Student: How does a small protein grip a site that mixes greasy side chains with clusters of negative charge? The target is a DUF2007 domain-containing protein from Gammaproteobacteria, possibly just one domain of it.

Target sequence: MKLVYTHESKILVDSVRLLLEENGISTTLRNEFSSSAVGELSPIDTWPEVWVDEHSYLRATKVIDAMNSQIEERAWRCSGCGEENEATFEICWNCLKERVE

Starting minibinder: GPSSEVYEVKFRDYELIVGIEGDRYYLIAFSKGRMRVVLLSKEEAEEMIKLINKIQELEDEKEILKYMAKGFYLFRKIKKKNQ

In silico complex, binder last:
Amino acid sequence: MKLVYTHESKILVDSVRLLLEENGISTTLRNEFSSSAVGELSPIDTWPEVWVDEHSYLRATKVIDAMNSQIEERAWRCSGCGEENEATFEICWNCLKERVE
Amino acid sequence: GPSSEVYEVKFRDYELIVGIEGDRYYLIAFSKGRMRVVLLSKEEAEEMIKLINKIQELEDEKEILKYMAKGFYLFRKIKKKNQ
Repeated sequence: MKLVYTHESKILVDSVRLLLEENGISTTLRNEFSSSAVGELSPIDTWPEVWVDEHSYLRATKVIDAMNSQIEERAWRCSGCGEENEATFEICWNCLKERVE
Repeated sequence: GPSSEVYEVKFRDYELIVGIEGDRYYLIAFSKGRMRVVLLSKEEAEEMIKLINKIQELEDEKEILKYMAKGFYLFRKIKKKNQ
């Protein structure tokens, strides 16, 4: 198994695990209980970690790298109200008019 | 560690999550097999939590899509502001 992601935030680490699982990549968490409200812990040595099998490593790394990418999907402008909308939606968030070309 | 809270809503392939850990506020957006993350101010987190709670109360699919789309629009606006 190989380490593919670690962060001080358990929320982010849990979310990356979900991302990988949604992409068909099985994961193992390590150090998931290292963030205690009691006692002091080494910052890096106590961070939760996401691990994958070696055969999944390159694919997992690409999925995680896309998370950090600045490649943005093209936004679109509503023809009805002029508001900018995320590419993933086919209706305007402001006026509900359907996307046109 | 610090206290943590999570507010989340999922509809179809869309998911919005506000995570609170100590003094840090995360907004996480899932769509089309991708995950994106931005840090929020406290005020932005409060606004996003209200939006998530609103979506959870809705039953009409068009209304749900409207507020989900607003959540992703706000994500993009905050990300651009933070750059």

Tutor: It has to cover nonpolar surface without burying charges that lack partners. At the start, the binder's strands lie against the target helix carrying Leu12, Ser15 and Leu19, while its second helix meets target Phe89, Trp93 and nearby glutamates. All structures and outcomes here are predictions, with no measured affinities behind them.

Student: The first round puts K62L and K80R into the binder's second helix. What happens?

Tutor: Predicted binding is essentially unchanged. Leu62 rests against target Leu96, which the lysine only grazes, and Arg80 repeats the old salt bridge to target Glu84. The starting design remains the running best.

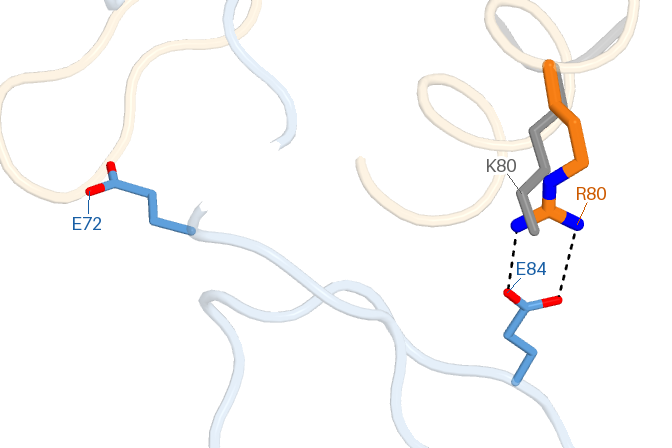
K80R near target Glu72 and Glu84, with the old side chain gray, the new one orange and target residues blue. Here and below, any dashes link polar atoms that lie close in one sampled model; some don't hold up in repeat predictions, and the text doesn't count them.

Student: What about R24H, M35R and K80G?

Tutor: They are predicted to diminish binding sharply, and no reliable pose emerges. In the running best, Arg24 and Lys80 pair with target Glu8 and Glu84, while Met35, on the fourth strand, lies against target Ser15, Val16, Leu19 and Met67. Forcing a charge into that mostly greasy patch is plausibly costly, though losing two salt bridges could matter too.

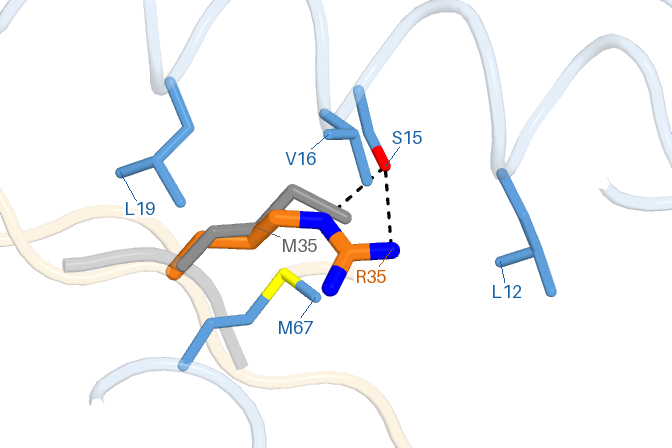
M35R beside target Leu12, Ser15, Val16, Leu19 and Met67.

Student: And I17N, G19V and F30Q, in the second and third strands?

Tutor: This set is predicted to diminish binding severely, without a trustworthy pose to inspect. The original Phe30 covers target Ser15 and Leu19, and glutamine offers less nonpolar surface. Binder Ile17 and Gly19 only skim the target, so replacing them might instead disturb the binder's own sheet.

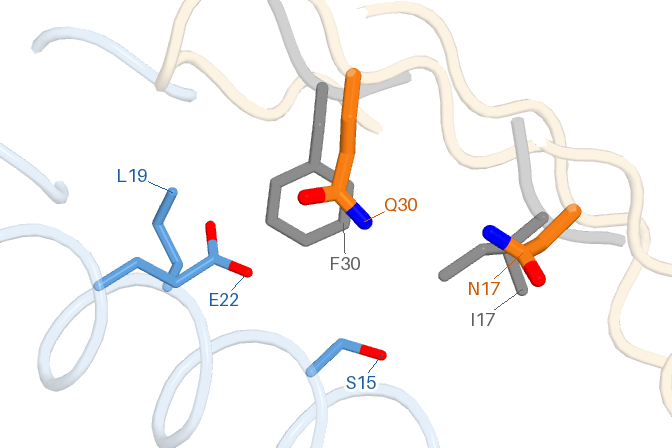
F30Q and I17N near target Ser15, Leu19 and Glu22.

Student: How do R24Y and Y73L fare?

Tutor: They leave predicted binding about level and are not kept. Tyr24 gives up the salt bridge to target Glu8. Leu73, in the second helix, still touches target Trp93 but no longer Glu84. Elsewhere, binder Lys80 loses its salt bridge and Lys32 gains one with target Glu90, so gains may offset losses.

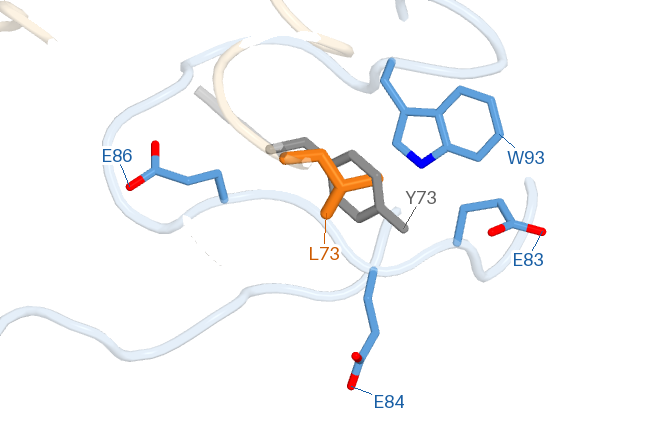
Y73L with target Glu83, Glu84, Glu86 and Trp93.

Student: What comes of Y14K, K50E and L65E?

Tutor: Together they are predicted to boost binding, giving a new running best. Lys14, on the second strand, keeps the tyrosine's hydrogen bond to the backbone of target Thr88 and its contact with Phe89, and also packs against Thr88. Lysine's long carbon stem makes such packing possible. Glu65, in the second helix, retains target Ile91 but lets go of Phe89. Position 50, in the first helix, has no lasting target contact either way. No single substitution can take the credit.

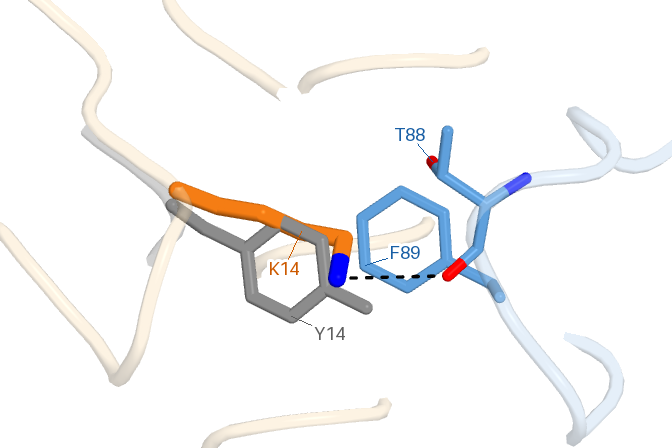
Y14K beside target Thr88 and Phe89.

Student: Suppose that design takes S31A and K80R.

Tutor: The pair is predicted to boost binding and is carried forward. Arg80 now bridges target Glu72 as well as Glu84, which suits a guanidinium group with several hydrogen-bond donors. Ala31, on the third strand, drops serine's faint contact with target Thr88. The extra bridge is a tempting explanation, but K80R brings no overall gain in round one, so its surroundings or Ala31 may matter.

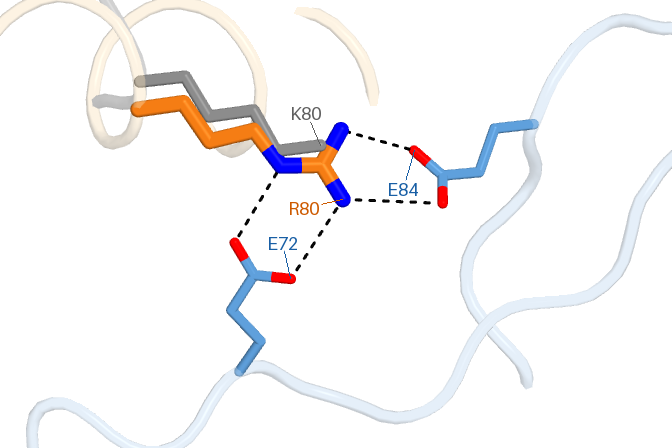
K80R with target Glu72 and Glu84.

Student: What do E5I and A69V do?

Tutor: A large drop in binding is predicted. Position 5, on the first strand, just brushes target Ile11 before and after. Val69 meets target Phe89 and Trp93 as alanine does, but binder Lys66 loses Trp93, and Arg36 and Arg76 also shed contacts. Perhaps branched valine crowds the aromatic rings or suits the second helix poorly, although E5I could contribute.

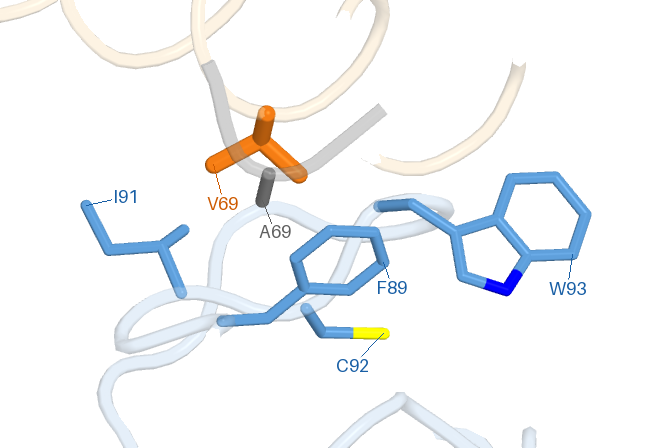
A69V among target Phe89, Ile91, Cys92 and Trp93.

Student: How about K14Y with M48L?

Tutor: Those are predicted to diminish binding greatly. Tyr14 holds the backbone hydrogen bond to target Thr88 but loses the packing against it, and binder Arg34 loses its bond to the backbone of target Ala66. Position 48, in the first helix, stays clear of the target, so any effect there is presumably indirect.

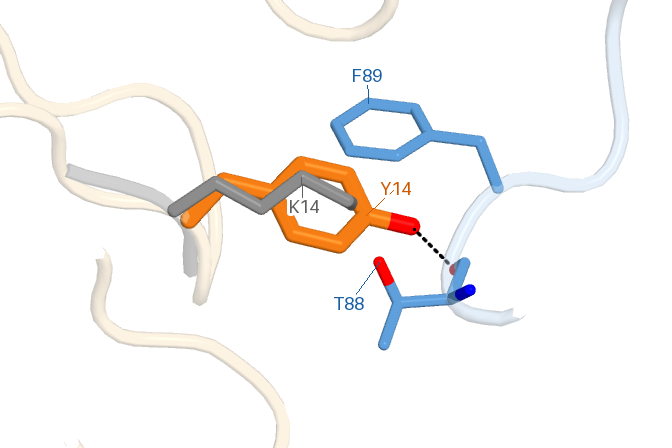
K14Y next to target Thr88 and Phe89.

Student: And K62A, R76K and R80F, all along the second helix?

Tutor: They are predicted to diminish binding heavily. Arg76 bridges target Glu72, Glu84 and Glu86 and hydrogen-bonds to the backbone of Glu73, whereas lysine keeps only Glu84. Phe80 forfeits both of arginine's salt bridges, and Ala62 loses light contacts with target Ile91 and Leu96. The acidic cluster is probably left short of partners.

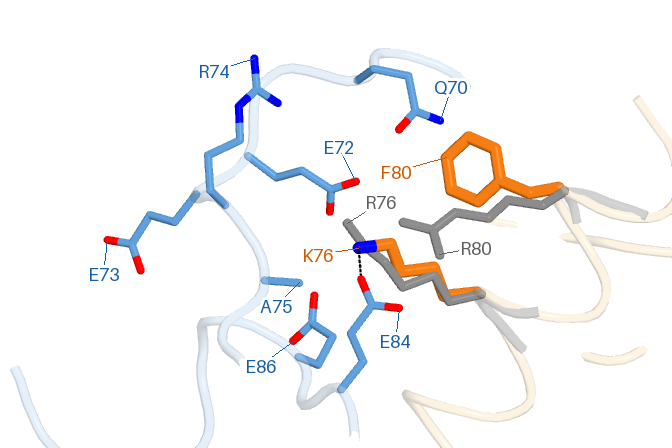
R76K and R80F near target Glu72, Glu73, Glu84 and Glu86.

Student: What follows from E15R, F30M and E63L?

Tutor: This combination is predicted to boost binding and becomes the running best. On the second strand, Glu15 has no steady partner, but Arg15 lies along target Leu18 and forms a salt bridge with Glu22. Met30 keeps target Ser15 and trades Leu19 for Leu18. Leu63, like the glutamate before it, makes no stable contact, while binder Glu65 gains a hydrogen bond to the backbone of target Glu90. Reversing the charge near an acid makes chemical sense, though its share is not isolated.

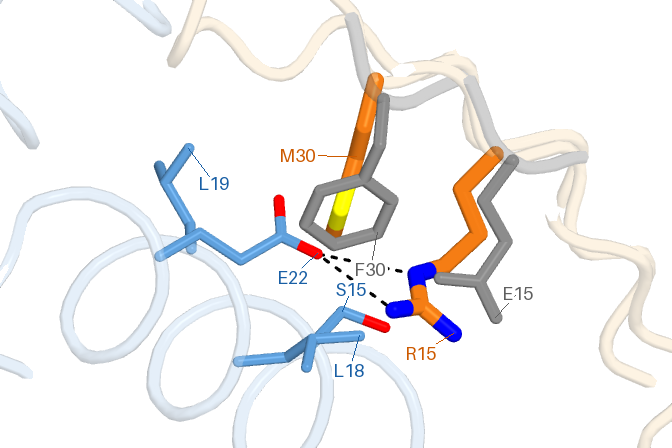
F30M and E15R against target Ser15, Leu18, Leu19 and Glu22.

Student: Where do E21T, K66L and R80M lead?

Tutor: To much weaker predicted binding. Glu21, on the second strand, hydrogen-bonds to target Ser9 and the backbone of Lys10 and Ile11. A carboxylate suits the exposed amides at the start of a helix, and the shorter threonine keeps only Ser9. Met80 loses both salt bridges, while Leu66 touches target Trp93 and Leu96 just as lysine does. The lost polar contacts are the likelier cause.

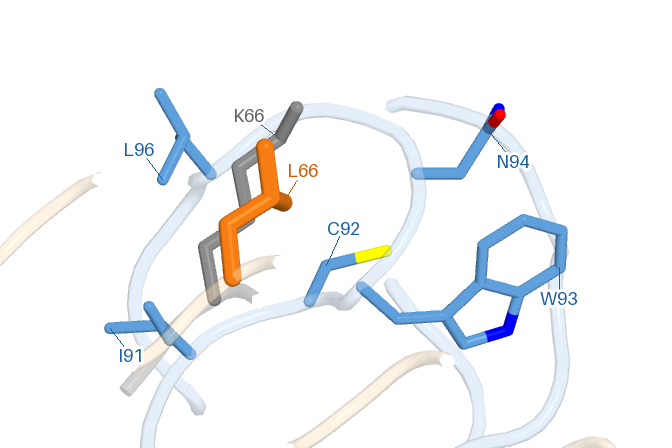
K66L beside target Ile91, Cys92, Trp93, Asn94 and Leu96.

Student: What if K14Y comes with A29V and K62L?

Tutor: Predicted binding hardly moves, and the running best stands. Tyr14 packs against target Thr88 and Phe89 but lacks the backbone hydrogen bond. Position 29, on the third strand, has no regular target partner, and Leu62 takes over lysine's contact with target Leu96. Tyrosine at 14 therefore seems tolerable in some settings.

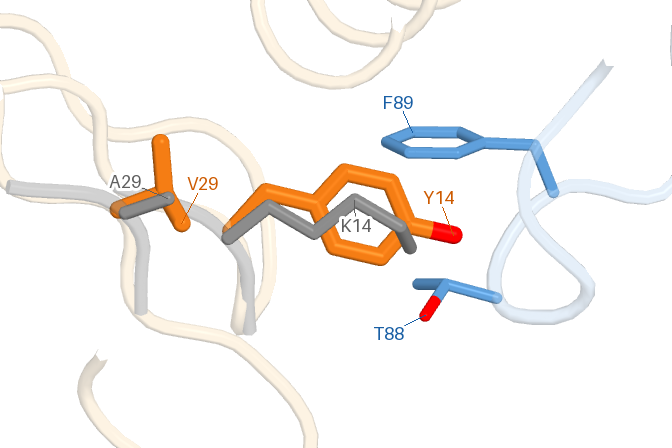
K14Y and A29V, shown with target Thr88 and Phe89.

Student: R76K and R80K both preserve the charge. What is their effect?

Tutor: They are predicted to diminish binding. Lys76 merely grazes target Glu86 and Lys80 has no steady partner, so the arginines' salt bridges to target Glu72, Glu84 and Glu86 all disappear. Charge alone appears insufficient, and arginine's reach and broad hydrogen-bonding head probably matter.

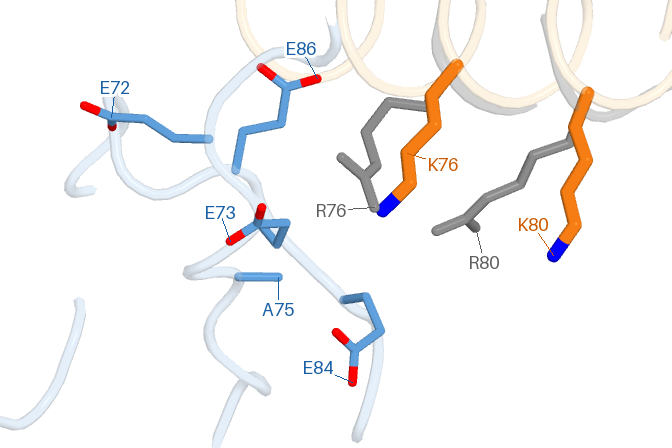
R76K and R80K facing target Glu72, Glu73, Ala75, Glu84 and Glu86.

Student: And K14Y together with E65L?

Tutor: That pair is predicted to diminish binding substantially. Tyr14 keeps only target Phe89, and Leu65 retains target Ile91 but has no side-chain group for bonding to the backbone of Glu90. Both backbone bonds also vanish in round twelve at little cost, so their loss does not fully explain this result.

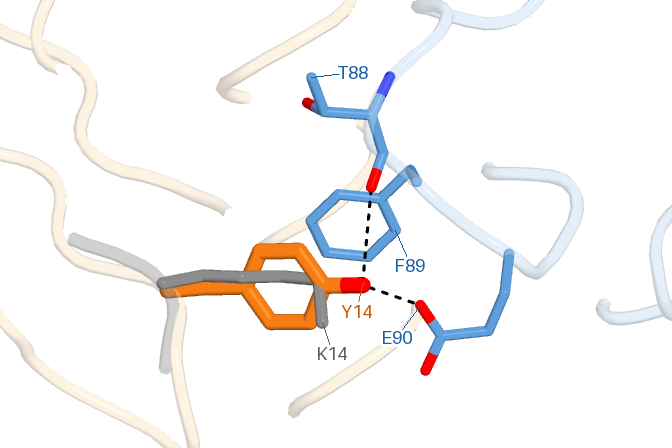
K14Y with target Thr88, Phe89 and Glu90.

Student: What happens with R34K and M35I on the fourth strand?

Tutor: Predicted binding falls steeply. Lys34 preserves the salt bridge to target Glu73 but loses the hydrogen bond to the backbone of Ala66. Ile35 still meets target Ser15, Leu19 and Met67, yet misses Val16. Methionine's long, flexible chain may reach where a branched one cannot.

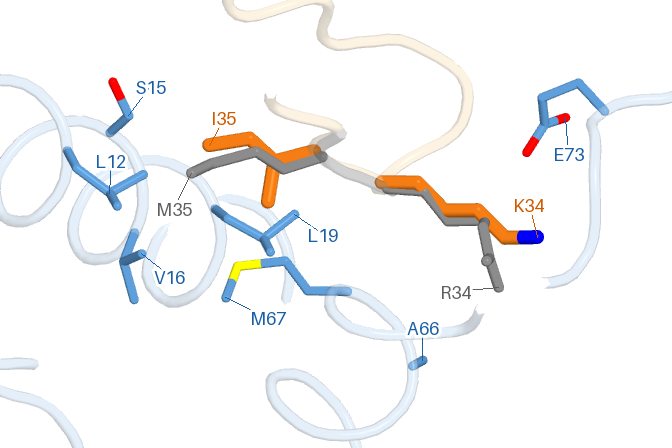
M35I and R34K near target Ser15, Val16, Leu19, Ala66, Met67 and Glu73.

Student: How do M35Q, R36A and F72T turn out?

Tutor: They are predicted to diminish binding by a wide margin. Gln35 adds a hydrogen bond to target Ser15 and a backbone bond to Asn68, but loses Val16. Ala36 gives up the salt bridge to target Glu86 and the packing against Glu73. Thr72, in the second helix, still touches target Glu86 and Phe89 with a much smaller side chain. The new hydrogen bonds apparently fail to compensate.

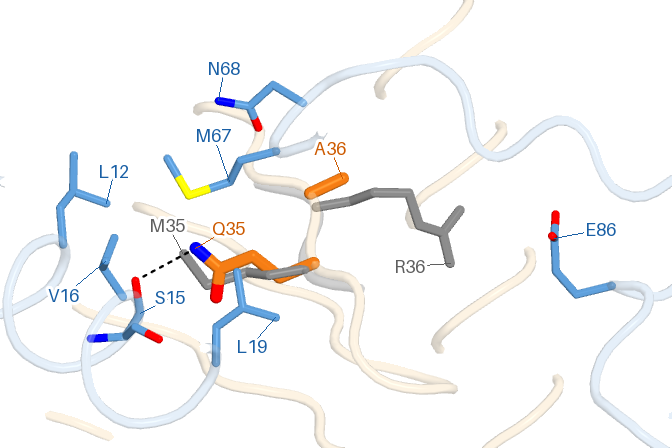
M35Q and R36A with target Ser15, Val16, Leu19, Met67, Asn68 and Glu86.

Student: And R24S, R34N and M35F?

Tutor: These are predicted to diminish binding strongly. Ser24 loses the salt bridge to target Glu8, and Asn34 abandons target Ala66 and Glu73, only brushing Leu19 and Gln70. Phe35 is nonpolar but also misses target Val16, which suggests that shape matters there, although the accompanying substitutions cloud the inference.

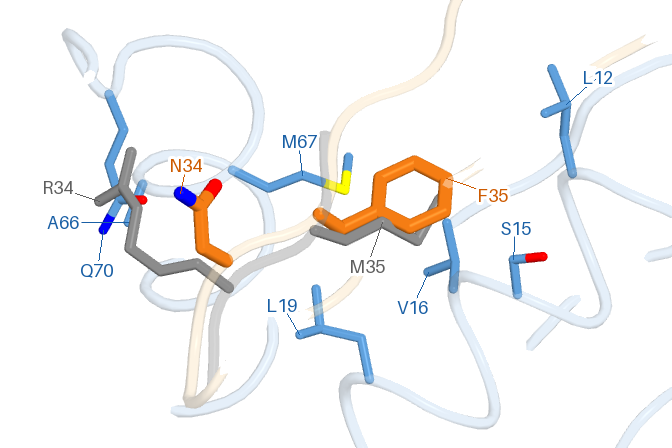
M35F and R34N near target Ser15, Val16, Leu19, Ala66, Met67 and Gln70.

Student: Which design is best overall?

Tutor: The one from round ten, carrying Y14K, E15R, F30M, S31A, K50E, E63L, L65E and K80R. It is predicted to bind far better than the start, with a confidently modelled interface.

Final sequence: GPSSEVYEVKFRDKRLIVGIEGDRYYLIAMAKGRMRVVLLSKEEAEEMIELINKIQELEDEKLIEKYMAKGFYLFRKIKRKNQ

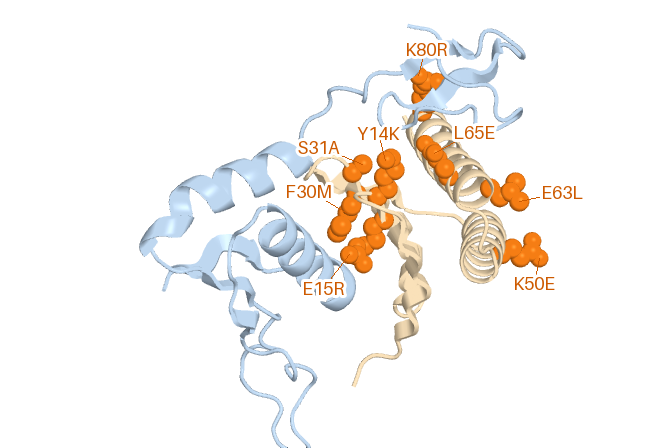
The whole final complex, with the target pale blue, the binder pale orange and side chains that differ from the start as orange spheres.

Student: So what does this target want from a binder?

Tutor: The predictions favor nonpolar packing bordered by long, charged side chains. Against the target helix, the binder places Tyr26, Ile28 and Val37 on target Leu12, Met30 on Ser15 and Leu18, and Met35 on the patch including Val16. Around target Phe89 and Trp93, it uses a small Ala69 surrounded by the larger Met68, Phe72 and Tyr73.

For the acids, the predictions favor binder arginines at 76 and 80 facing target Glu72, Glu84 and Glu86, at 34 and 36 facing Glu73 and Glu86, and at 15 facing Glu22. Binder Glu21, Lys14 and Glu65 supply hydrogen bonds to the target backbone.

They disfavor designs that replace Met35, enlarge Ala69, shorten Glu21 or swap the arginines at 34, 76 and 80, even for lysine. Because every round combines substitutions, these preferences for individual positions remain inferences.